Editing an antibody against a bacterial GIY-YIG domain-containing protein

Target, a bacterial GIY-YIG domain-containing protein (residues unprefixed): MDKSAIKKAYKHTKQPMGVYRIRNSQNDKVFIGFATDLPARFNRHKAELKFGSHRNSELQGIWNSFGESAFEFEILDVLDHEKNTQASPVEELHVLAEMWFQKLKKTGDSIVYLKNG

Starting antibody Fv (heavy chain H: and light chain L:, each numbered sequentially): VH: EVQLQESGPSLVKPSQTLSLTCSVTGDSSTRYYWSWIRKFPGNKLEYMGYIYLGRLTYYHPSLKSRISITRDTSKNQYYLQLNSVTTEDTATYYCASDPLDVWGAGTTVTVSS VL: DIVLTQSPATLSVTPGDSVSLSCRASQSVRKLLHWYQQKSHESPRLLIKYISRLDSGIPSRFSGSGSGTDFTLSINSVETEDFGMYFCQQDRTKQQTFGGGTKLEIK

A model of the two together, with the target as the first chain:
Amino acid sequence: MDKSAIKKAYKHTKQPMGVYRIRNSQNDKVFIGFATDLPARFNRHKAELKFGSHRNSELQGIWNSFGESAFEFEILDVLDHEKNTQASPVEELHVLAEMWFQKLKKTGDSIVYLKNG
Amino acid sequence: EVQLQESGPSLVKPSQTLSLTCSVTGDSSTRYYWSWIRKFPGNKLEYMGYIYLGRLTYYHPSLKSRISITRDTSKNQYYLQLNSVTTEDTATYYCASDPLDVWGAGTTVTVSS
Amino acid sequence: DIVLTQSPATLSVTPGDSVSLSCRASQSVRKLLHWYQQKSHESPRLLIKYISRLDSGIPSRFSGSGSGTDFTLSINSVETEDFGMYFCQQDRTKQQTFGGGTKLEIK
Repeated sequence: MDKSAIKKAYKHTKQPMGVYRIRNSQNDKVFIGFATDLPARFNRHKAELKFGSHRNSELQGIWNSFGESAFEFEILDVLDHEKNTQASPVEELHVLAEMWFQKLKKTGDSIVYLKNG
Repeated sequence: EVQLQESGPSLVKPSQTLSLTCSVTGDSSTRYYWSWIRKFPGNKLEYMGYIYLGRLTYYHPSLKSRISITRDTSKNQYYLQLNSVTTEDTATYYCASDPLDVWGAGTTVTVSS
Repeated sequence: DIVLTQSPATLSVTPGDSVSLSCRASQSVRKLLHWYQQKSHESPRLLIKYISRLDSGIPSRFSGSGSGTDFTLSINSVETEDFGMYFCQQDRTKQQTFGGGTKLEIK
């Protein structure tokens, strides 16, 4: 398979979109977010946290204090976006993430919603 | 306070479509998450799926090709449609609201020739 | 999917006895484990949410405990109205699942 065919095949591969959480195993702090490309979003978080440039100062602070090995990145839900919907994928992801945020908040855990991912 | 009641046929022939209605009465203004659950003979419960905010749906993978959950806001009703039924779809069907704290009374559906 | 295994399948007791019902998950459900009661010819009734939080109006003789994959519903001094089926349920995933149930019956 030539390089052009490989690149074309990758473009047809859907990346999972959905809702995720970042959890520190050393405390009960949980961060909830969403992404149109979950693997890419996890990689971005990890890269920014390792570099010390993460926009969420609370998450960066906890990362610096406990280190990478204390953190878990977990997909909570995958959005099956249908072409016939009136809503954009981002609008539907926001609705789904809000649903999960409210569900998890009722457990009594300390939950932070990362509204822009 | 909210109340749910299922309605529809009690007998459906194989290969036909099962259609059930969940009628909602009382104050449902804080309820956005509506589910269908069924109980098979032998007391096994199966979560079939939900509709959230009247537009975002989830369906059990084994049912995904033949199930539909929809809403009519003007009638305050939610609907279950299950296509191509077999005798294995014989069950008591319930509608329920988030977080499954309010259930309808249930309606028993037999699939038989 | 996450399989919930309940034991025992049947528990025969005399009113006044204290009992415990087990629910084991094939994967961690964290805190998203709930308990329901279903009496004959009735719909399921939510008893306990998030492992240990009693739903409104549920008698204090019911309690829940556990963590991760192993969970227990306890009834202190069973009353005659408590006989029926008990189910655990998880909503950690959007493919929600129920346990197979425990029948609590009069001895």

All structures here are computed, so every effect on binding is a prediction rather than a measurement.

Trial 1. H:Tyr52→Arg is predicted to bind far more weakly than the starting design, which remains the baseline. In CDR-H2, the tyrosine rests against Val95 and Met99 on a target helix. The arginine variant cannot be placed reliably, so its contacts are unknown, but a charged group probably suits this nonpolar patch poorly.

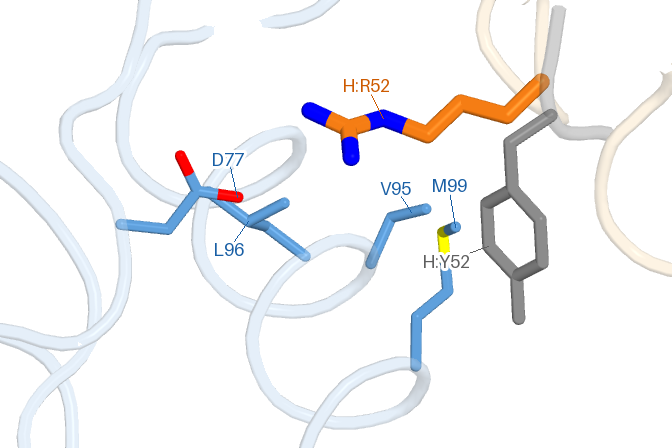
H:Tyr52→Arg near Asp77, Val95, Leu96 and Met99, with the old side chain gray, the new one orange and target residues blue. Each close-up shows one of several predicted models, with close polar atoms joined by dashes; the discussion ignores those that don't recur across predictions.

Trial 2. H:Tyr50→Thr + L:Arg92→Glu leaves predicted binding about the same. The smaller threonine loses contact with Met99. In CDR-L3, glutamate turns a repulsion from Arg21 into a salt bridge but gives up the bridge to Glu74. Gains and losses may cancel, and the baseline stands.

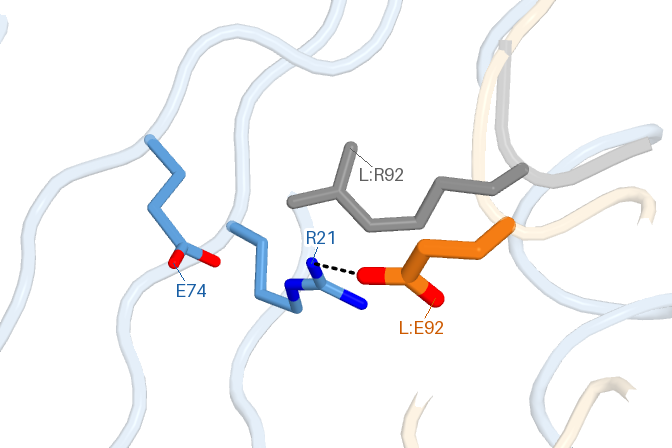
L:Arg92→Glu with target residues Arg21 and Glu74.

Trial 3. With H:Tyr52→Phe, the modelled interface is about as good as before. Either ring lies against Val95 and Met99, suggesting that the tyrosine hydroxyl contributes little here. The edit is not kept.

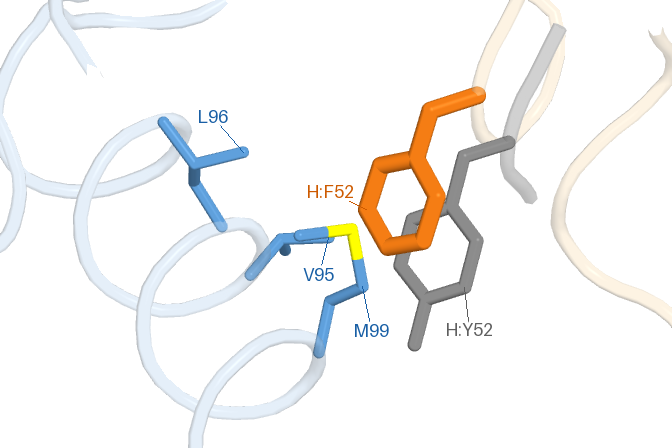
H:Tyr52→Phe beside Val95, Leu96 and Met99.

Trial 4. H:Leu53→Phe + L:Tyr50→Arg is predicted to diminish binding. H:Leu53 only grazes Val95, and phenylalanine finds no lasting partner. In CDR-L2, L:Tyr50 covers Lys106 and Thr107; arginine leaves Lys106 and pairs with Asp109, which loses its bridge to L:Lys31. The bridge from H:Lys64 to Asp80 also goes. New contacts elsewhere apparently fail to compensate, and both edits are dropped.

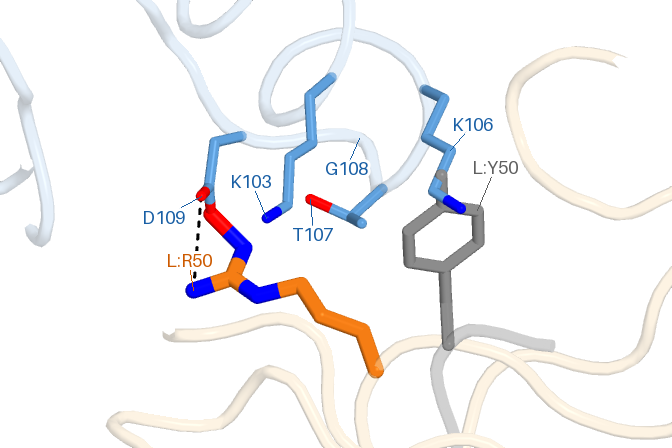
L:Tyr50→Arg among Lys103, Lys106, Thr107, Gly108 and Asp109.

Trial 5. L:Leu32→Pro + L:Tyr50→Trp is inferior by the score and is discarded. Proline loses the leucine's contacts with Lys103 and Leu104, while tryptophan, despite its size, retains Thr107 but not Lys106. Either loss of packing could be responsible.

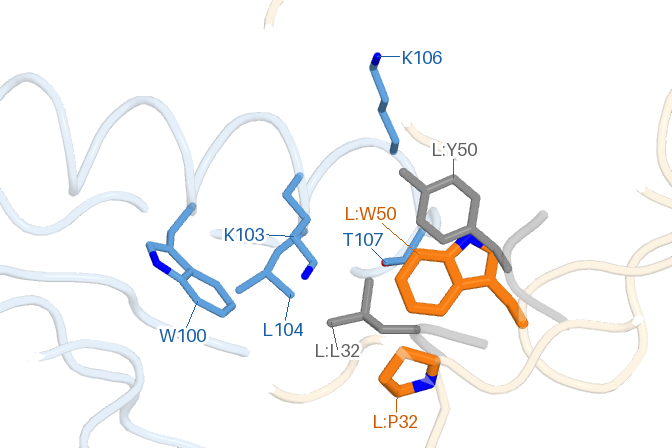
L:Leu32→Pro + L:Tyr50→Trp with Trp100, Lys103, Leu104, Lys106 and Thr107.

Trial 6. H:Leu56→Lys is predicted to bind worse. Leucine nestles against Val95 and Leu96, whereas lysine merely brushes Leu79, Asp80 and Glu92. It seems to surrender hydrophobic contact without securing a salt bridge in return, so leucine stays.

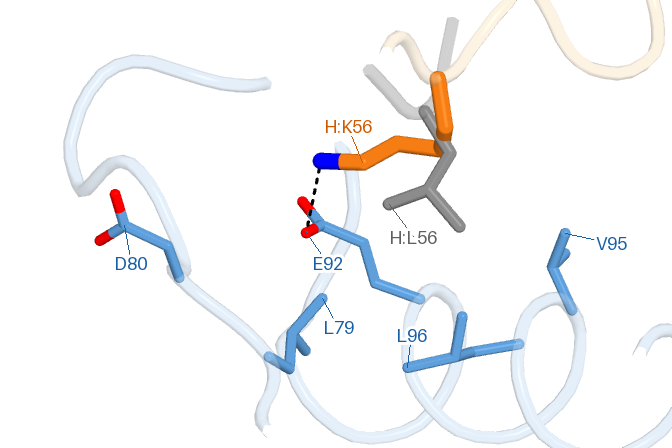
H:Leu56→Lys near Leu79, Asp80, Glu92, Val95 and Leu96.

Trial 7. H:Tyr33→Phe + H:Arg55→Lys is roughly level with the baseline by the score. Phenylalanine preserves the CDR-H1 contact with Met99, and lysine loses only a glancing approach to Val95. These conservative edits appear to disturb little, and neither is adopted.

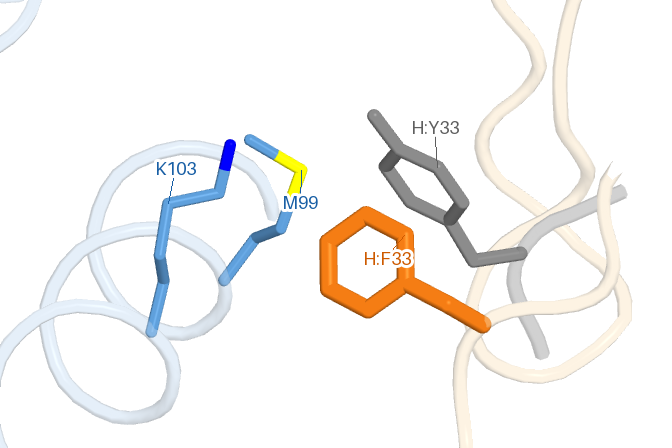
H:Tyr33→Phe beside Met99 and Lys103.

Trial 8. H:Leu56→Asn + L:Arg92→Asn makes little difference to predicted binding. H:Asn56 meets Leu79 in place of Val95 and Leu96. L:Asn92 hydrogen-bonds to Arg21, removing a repulsion but also the Glu74 bridge. The antibody shifts on the target and exchanges other contacts, which may balance out. The baseline is unchanged.

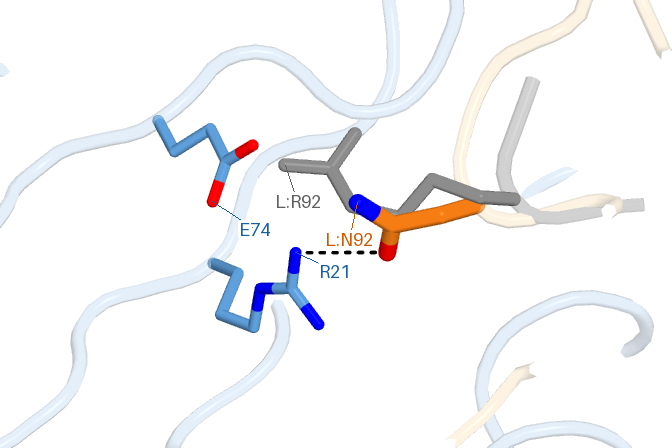
L:Arg92→Asn with Arg21 and Glu74.

Trial 9. With H:Tyr33→Phe + L:Tyr50→Gln, the modelled interface deteriorates. Phenylalanine still meets Met99, but glutamine touches only Thr107, losing Lys106. Since H:Phe33 is tolerated in trial 7, the light-chain edit is the likelier cause, though it is not tested alone. Neither edit is kept.

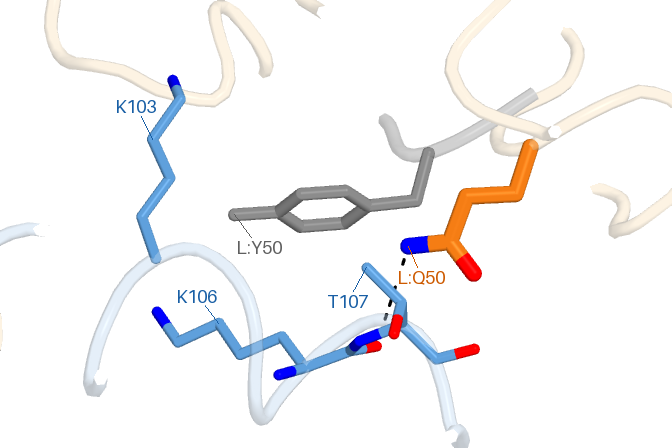
L:Tyr50→Gln near Lys103, Lys106 and Thr107.

Trial 10. L:Arg30→His is predicted to bind more tightly. The CDR-L1 arginine holds a positive charge close to the target's Arg21 and Arg23. Histidine, which is mostly neutral, stays against Arg21 and adds a hydrogen bond to it, while L:Leu32 gains contact with Thr107. Relieving repulsion without losing contact probably explains the gain. This design becomes the baseline.

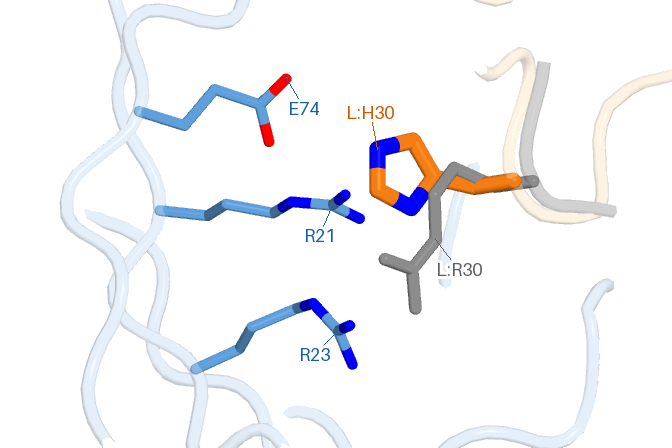
L:Arg30→His with Arg21, Arg23 and Glu74.

Trial 11. H:Tyr33→Phe + L:Tyr50→Leu is predicted to bind more weakly and is set aside. Phenylalanine touches Met99 and Lys103, but leucine keeps only Thr107. The antibody settles differently, and L:Lys31 loses its bridge to Asp109. As with the other replacements of L:Tyr50, the missing Lys106 contact may contribute.

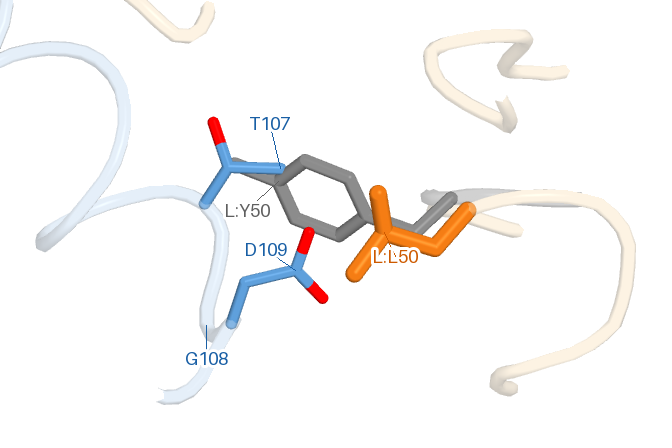
L:Tyr50→Leu near Thr107, Gly108 and Asp109, with the old binder overlaid on the new pose.

Trial 12. H:Tyr33→Gly is predicted to diminish binding. Removing the side chain removes its contact with Met99, probably leaving a gap and perhaps loosening the loop. New hydrogen bonds from L:Arg92 to the backbone of Ile75 and Leu76 seem insufficient to offset this. The baseline holds.

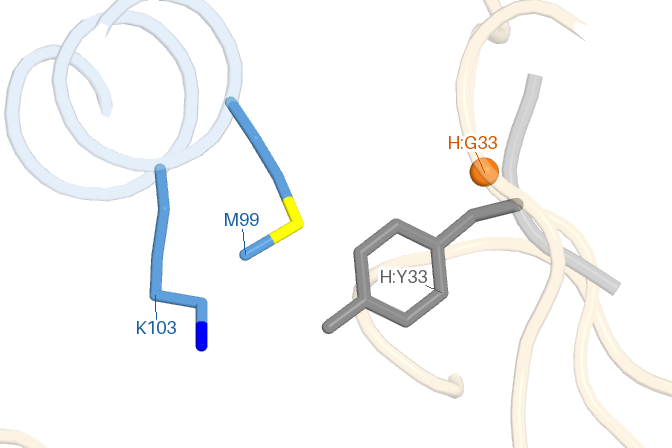
H:Tyr33→Gly beside Met99 and Lys103.

Trial 13. L:Leu32→Tyr + L:Lys94→Arg is predicted to boost binding. Tyrosine gives up Lys103 but spans Arg21, Leu104 and Thr107, hydrogen-bonding to Arg21. L:Arg94 retains the lysine's salt bridge to Asp77 and hydrogen bond to the Val78 backbone, adding packing against Val78 and a backbone-to-backbone bond with Leu76. Elsewhere, H:Tyr50 bonds to Asp77 and L:His30 to Glu72. Both larger side chains plausibly improve the fit along the target's strands, but their contributions cannot be separated. Both enter the baseline.

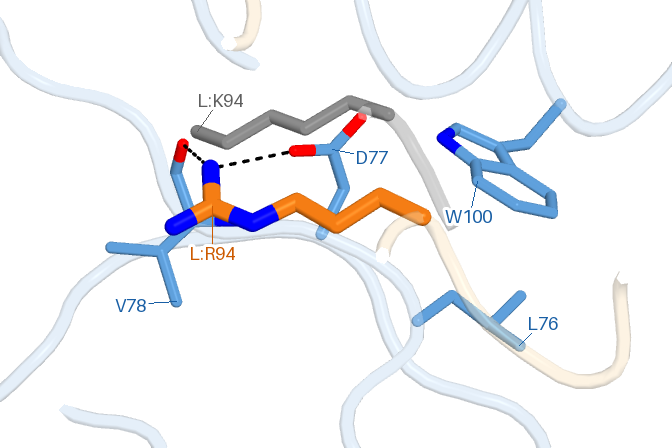
L:Lys94→Arg with Leu76, Asp77, Val78 and Trp100.

Trial 14. After H:Asp101→Glu, predicted binding is essentially unchanged. The CDR-H3 aspartate has no stable target partner, and the longer glutamate only skims Lys106, apparently too loosely to matter. Aspartate stays.

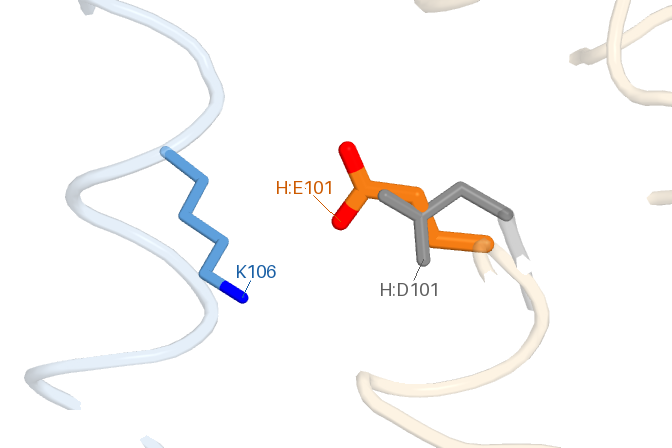
H:Asp101→Glu near Lys106.

Trial 15. With H:Arg31→Asn + H:Tyr33→Ile, the modelled interface improves. Neither H:Arg31 nor H:Asn31 engages the target steadily, and isoleucine keeps Met99 while losing a hydrogen bond to Lys103, so the direct contacts do not explain the gain. The effect may be indirect: H:Asp98 switches its salt bridge from Lys106 to Lys103, and H:Pro99 settles against Lys106. Both edits are carried forward.

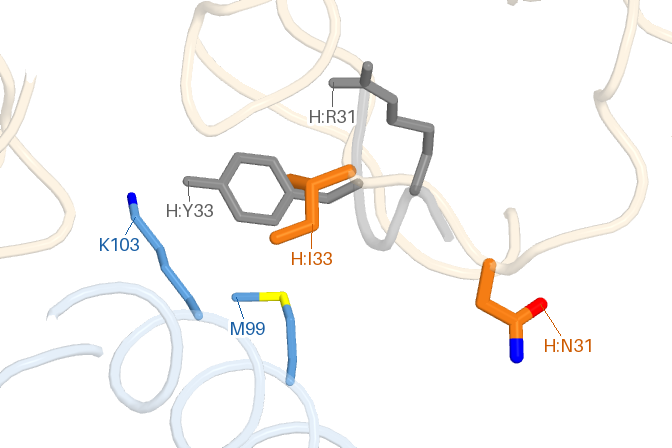
H:Arg31→Asn + H:Tyr33→Ile with Met99 and Lys103.

Trial 16. L:Arg53→Lys is predicted to bind about as well as the baseline and is not adopted. Arginine hydrogen-bonds to the backbone of Lys106 and Thr107, and lysine to that of Thr107 alone. Either positive side chain seems adequate at this helix end.

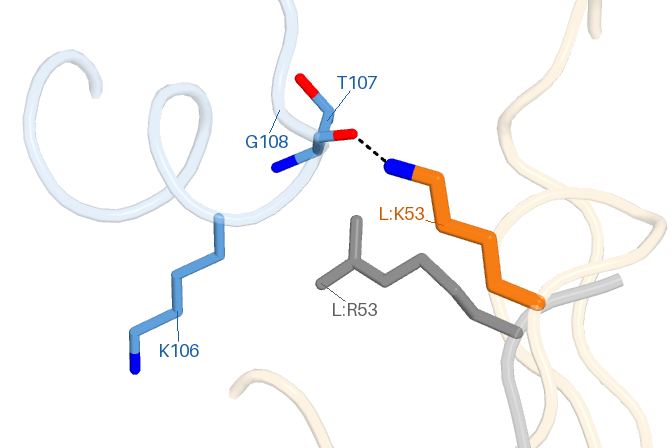
L:Arg53→Lys beside Lys106, Thr107 and Gly108.

Trial 17. L:Thr93→Val is comparable to the baseline by the score. Valine has a similar shape and maintains contact with Leu76 while losing Glu74, suggesting that the hydroxyl is dispensable. Threonine is retained.

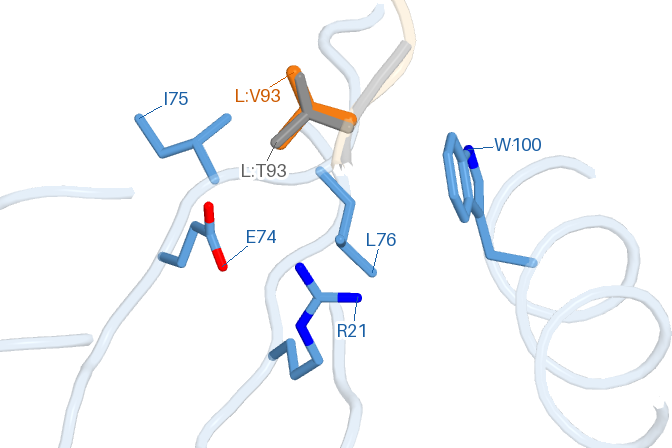
L:Thr93→Val among Arg21, Glu74, Ile75, Leu76 and Trp100.

Trial 18. H:Tyr52→Leu + L:Asp91→Tyr is predicted to bind far worse. Leucine still covers Val95 and Met99 and adds Leu96. L:Tyr91 touches Lys103, Leu104 and Thr107 and hydrogen-bonds to Thr107, but sacrifices the salt bridge to Lys103; L:Lys31 also loses its bridge to Asp109. The lost charge pairs may outweigh the added packing, although losing the heavy-chain ring could matter too. Both edits are dropped.

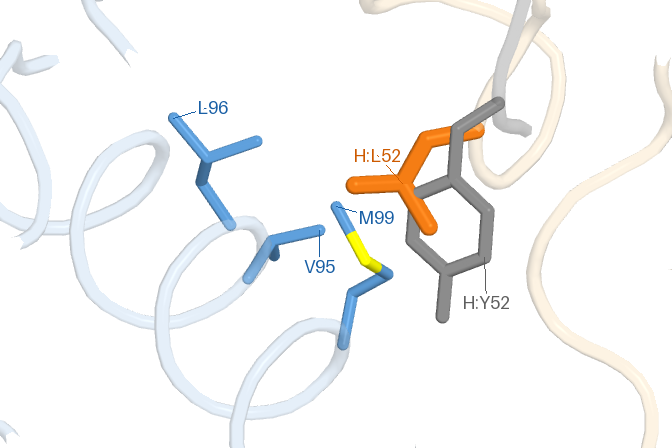
H:Tyr52→Leu beside Val95, Leu96 and Met99.

The best design is the one from trial 15, carrying H:Arg31→Asn + H:Tyr33→Ile + L:Arg30→His + L:Leu32→Tyr + L:Lys94→Arg. It is predicted to bind far better than the starting antibody, and its interface is modelled with confidence.

Final sequence: VH: EVQLQESGPSLVKPSQTLSLTCSVTGDSSTNYIWSWIRKFPGNKLEYMGYIYLGRLTYYHPSLKSRISITRDTSKNQYYLQLNSVTTEDTATYYCASDPLDVWGAGTTVTVSS VL: DIVLTQSPATLSVTPGDSVSLSCRASQSVHKYLHWYQQKSHESPRLLIKYISRLDSGIPSRFSGSGSGTDFTLSINSVETEDFGMYFCQQDRTRQQTFGGGTKLEIK

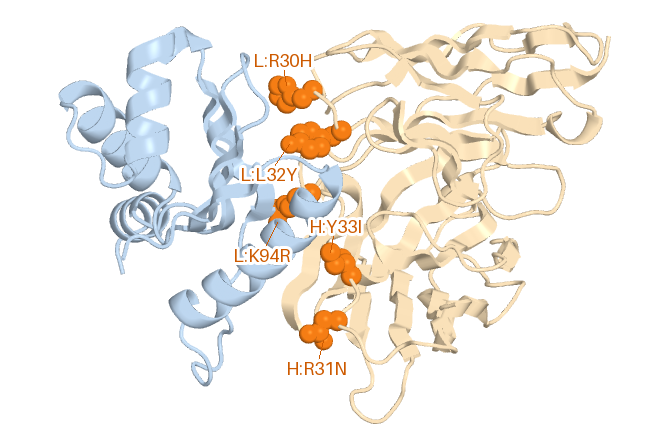
The whole final complex, with the target pale blue, the binder pale orange and side chains that differ from the start as orange spheres.

Against the helical patch of Val95, Leu96 and Met99, the predictions favor nonpolar contact: an aromatic ring as in H:Tyr52, supported by H:Leu56 and H:Ile33. Avoid a positive charge at the first two positions and glycine at the third. Toward the helix end, they favor keeping L:Tyr50 across Lys106 and Thr107, along with the salt bridges from L:Asp91 and H:Asp98 to Lys103 and from L:Lys31 to Asp109, although this evidence comes from paired edits.

Along the strands, the predictions favor a mostly neutral hydrogen-bonding residue, L:His30, over arginine near Arg21 and Arg23. They also favor the combination of L:Tyr32, which reaches Arg21 and Leu104, and L:Arg94, which pairs with Asp77 and bonds to the neighboring backbone. Overall, the modelled designs fare best when they relieve repulsion and extend contacts while preserving the main hydrophobic patch and charge pairs.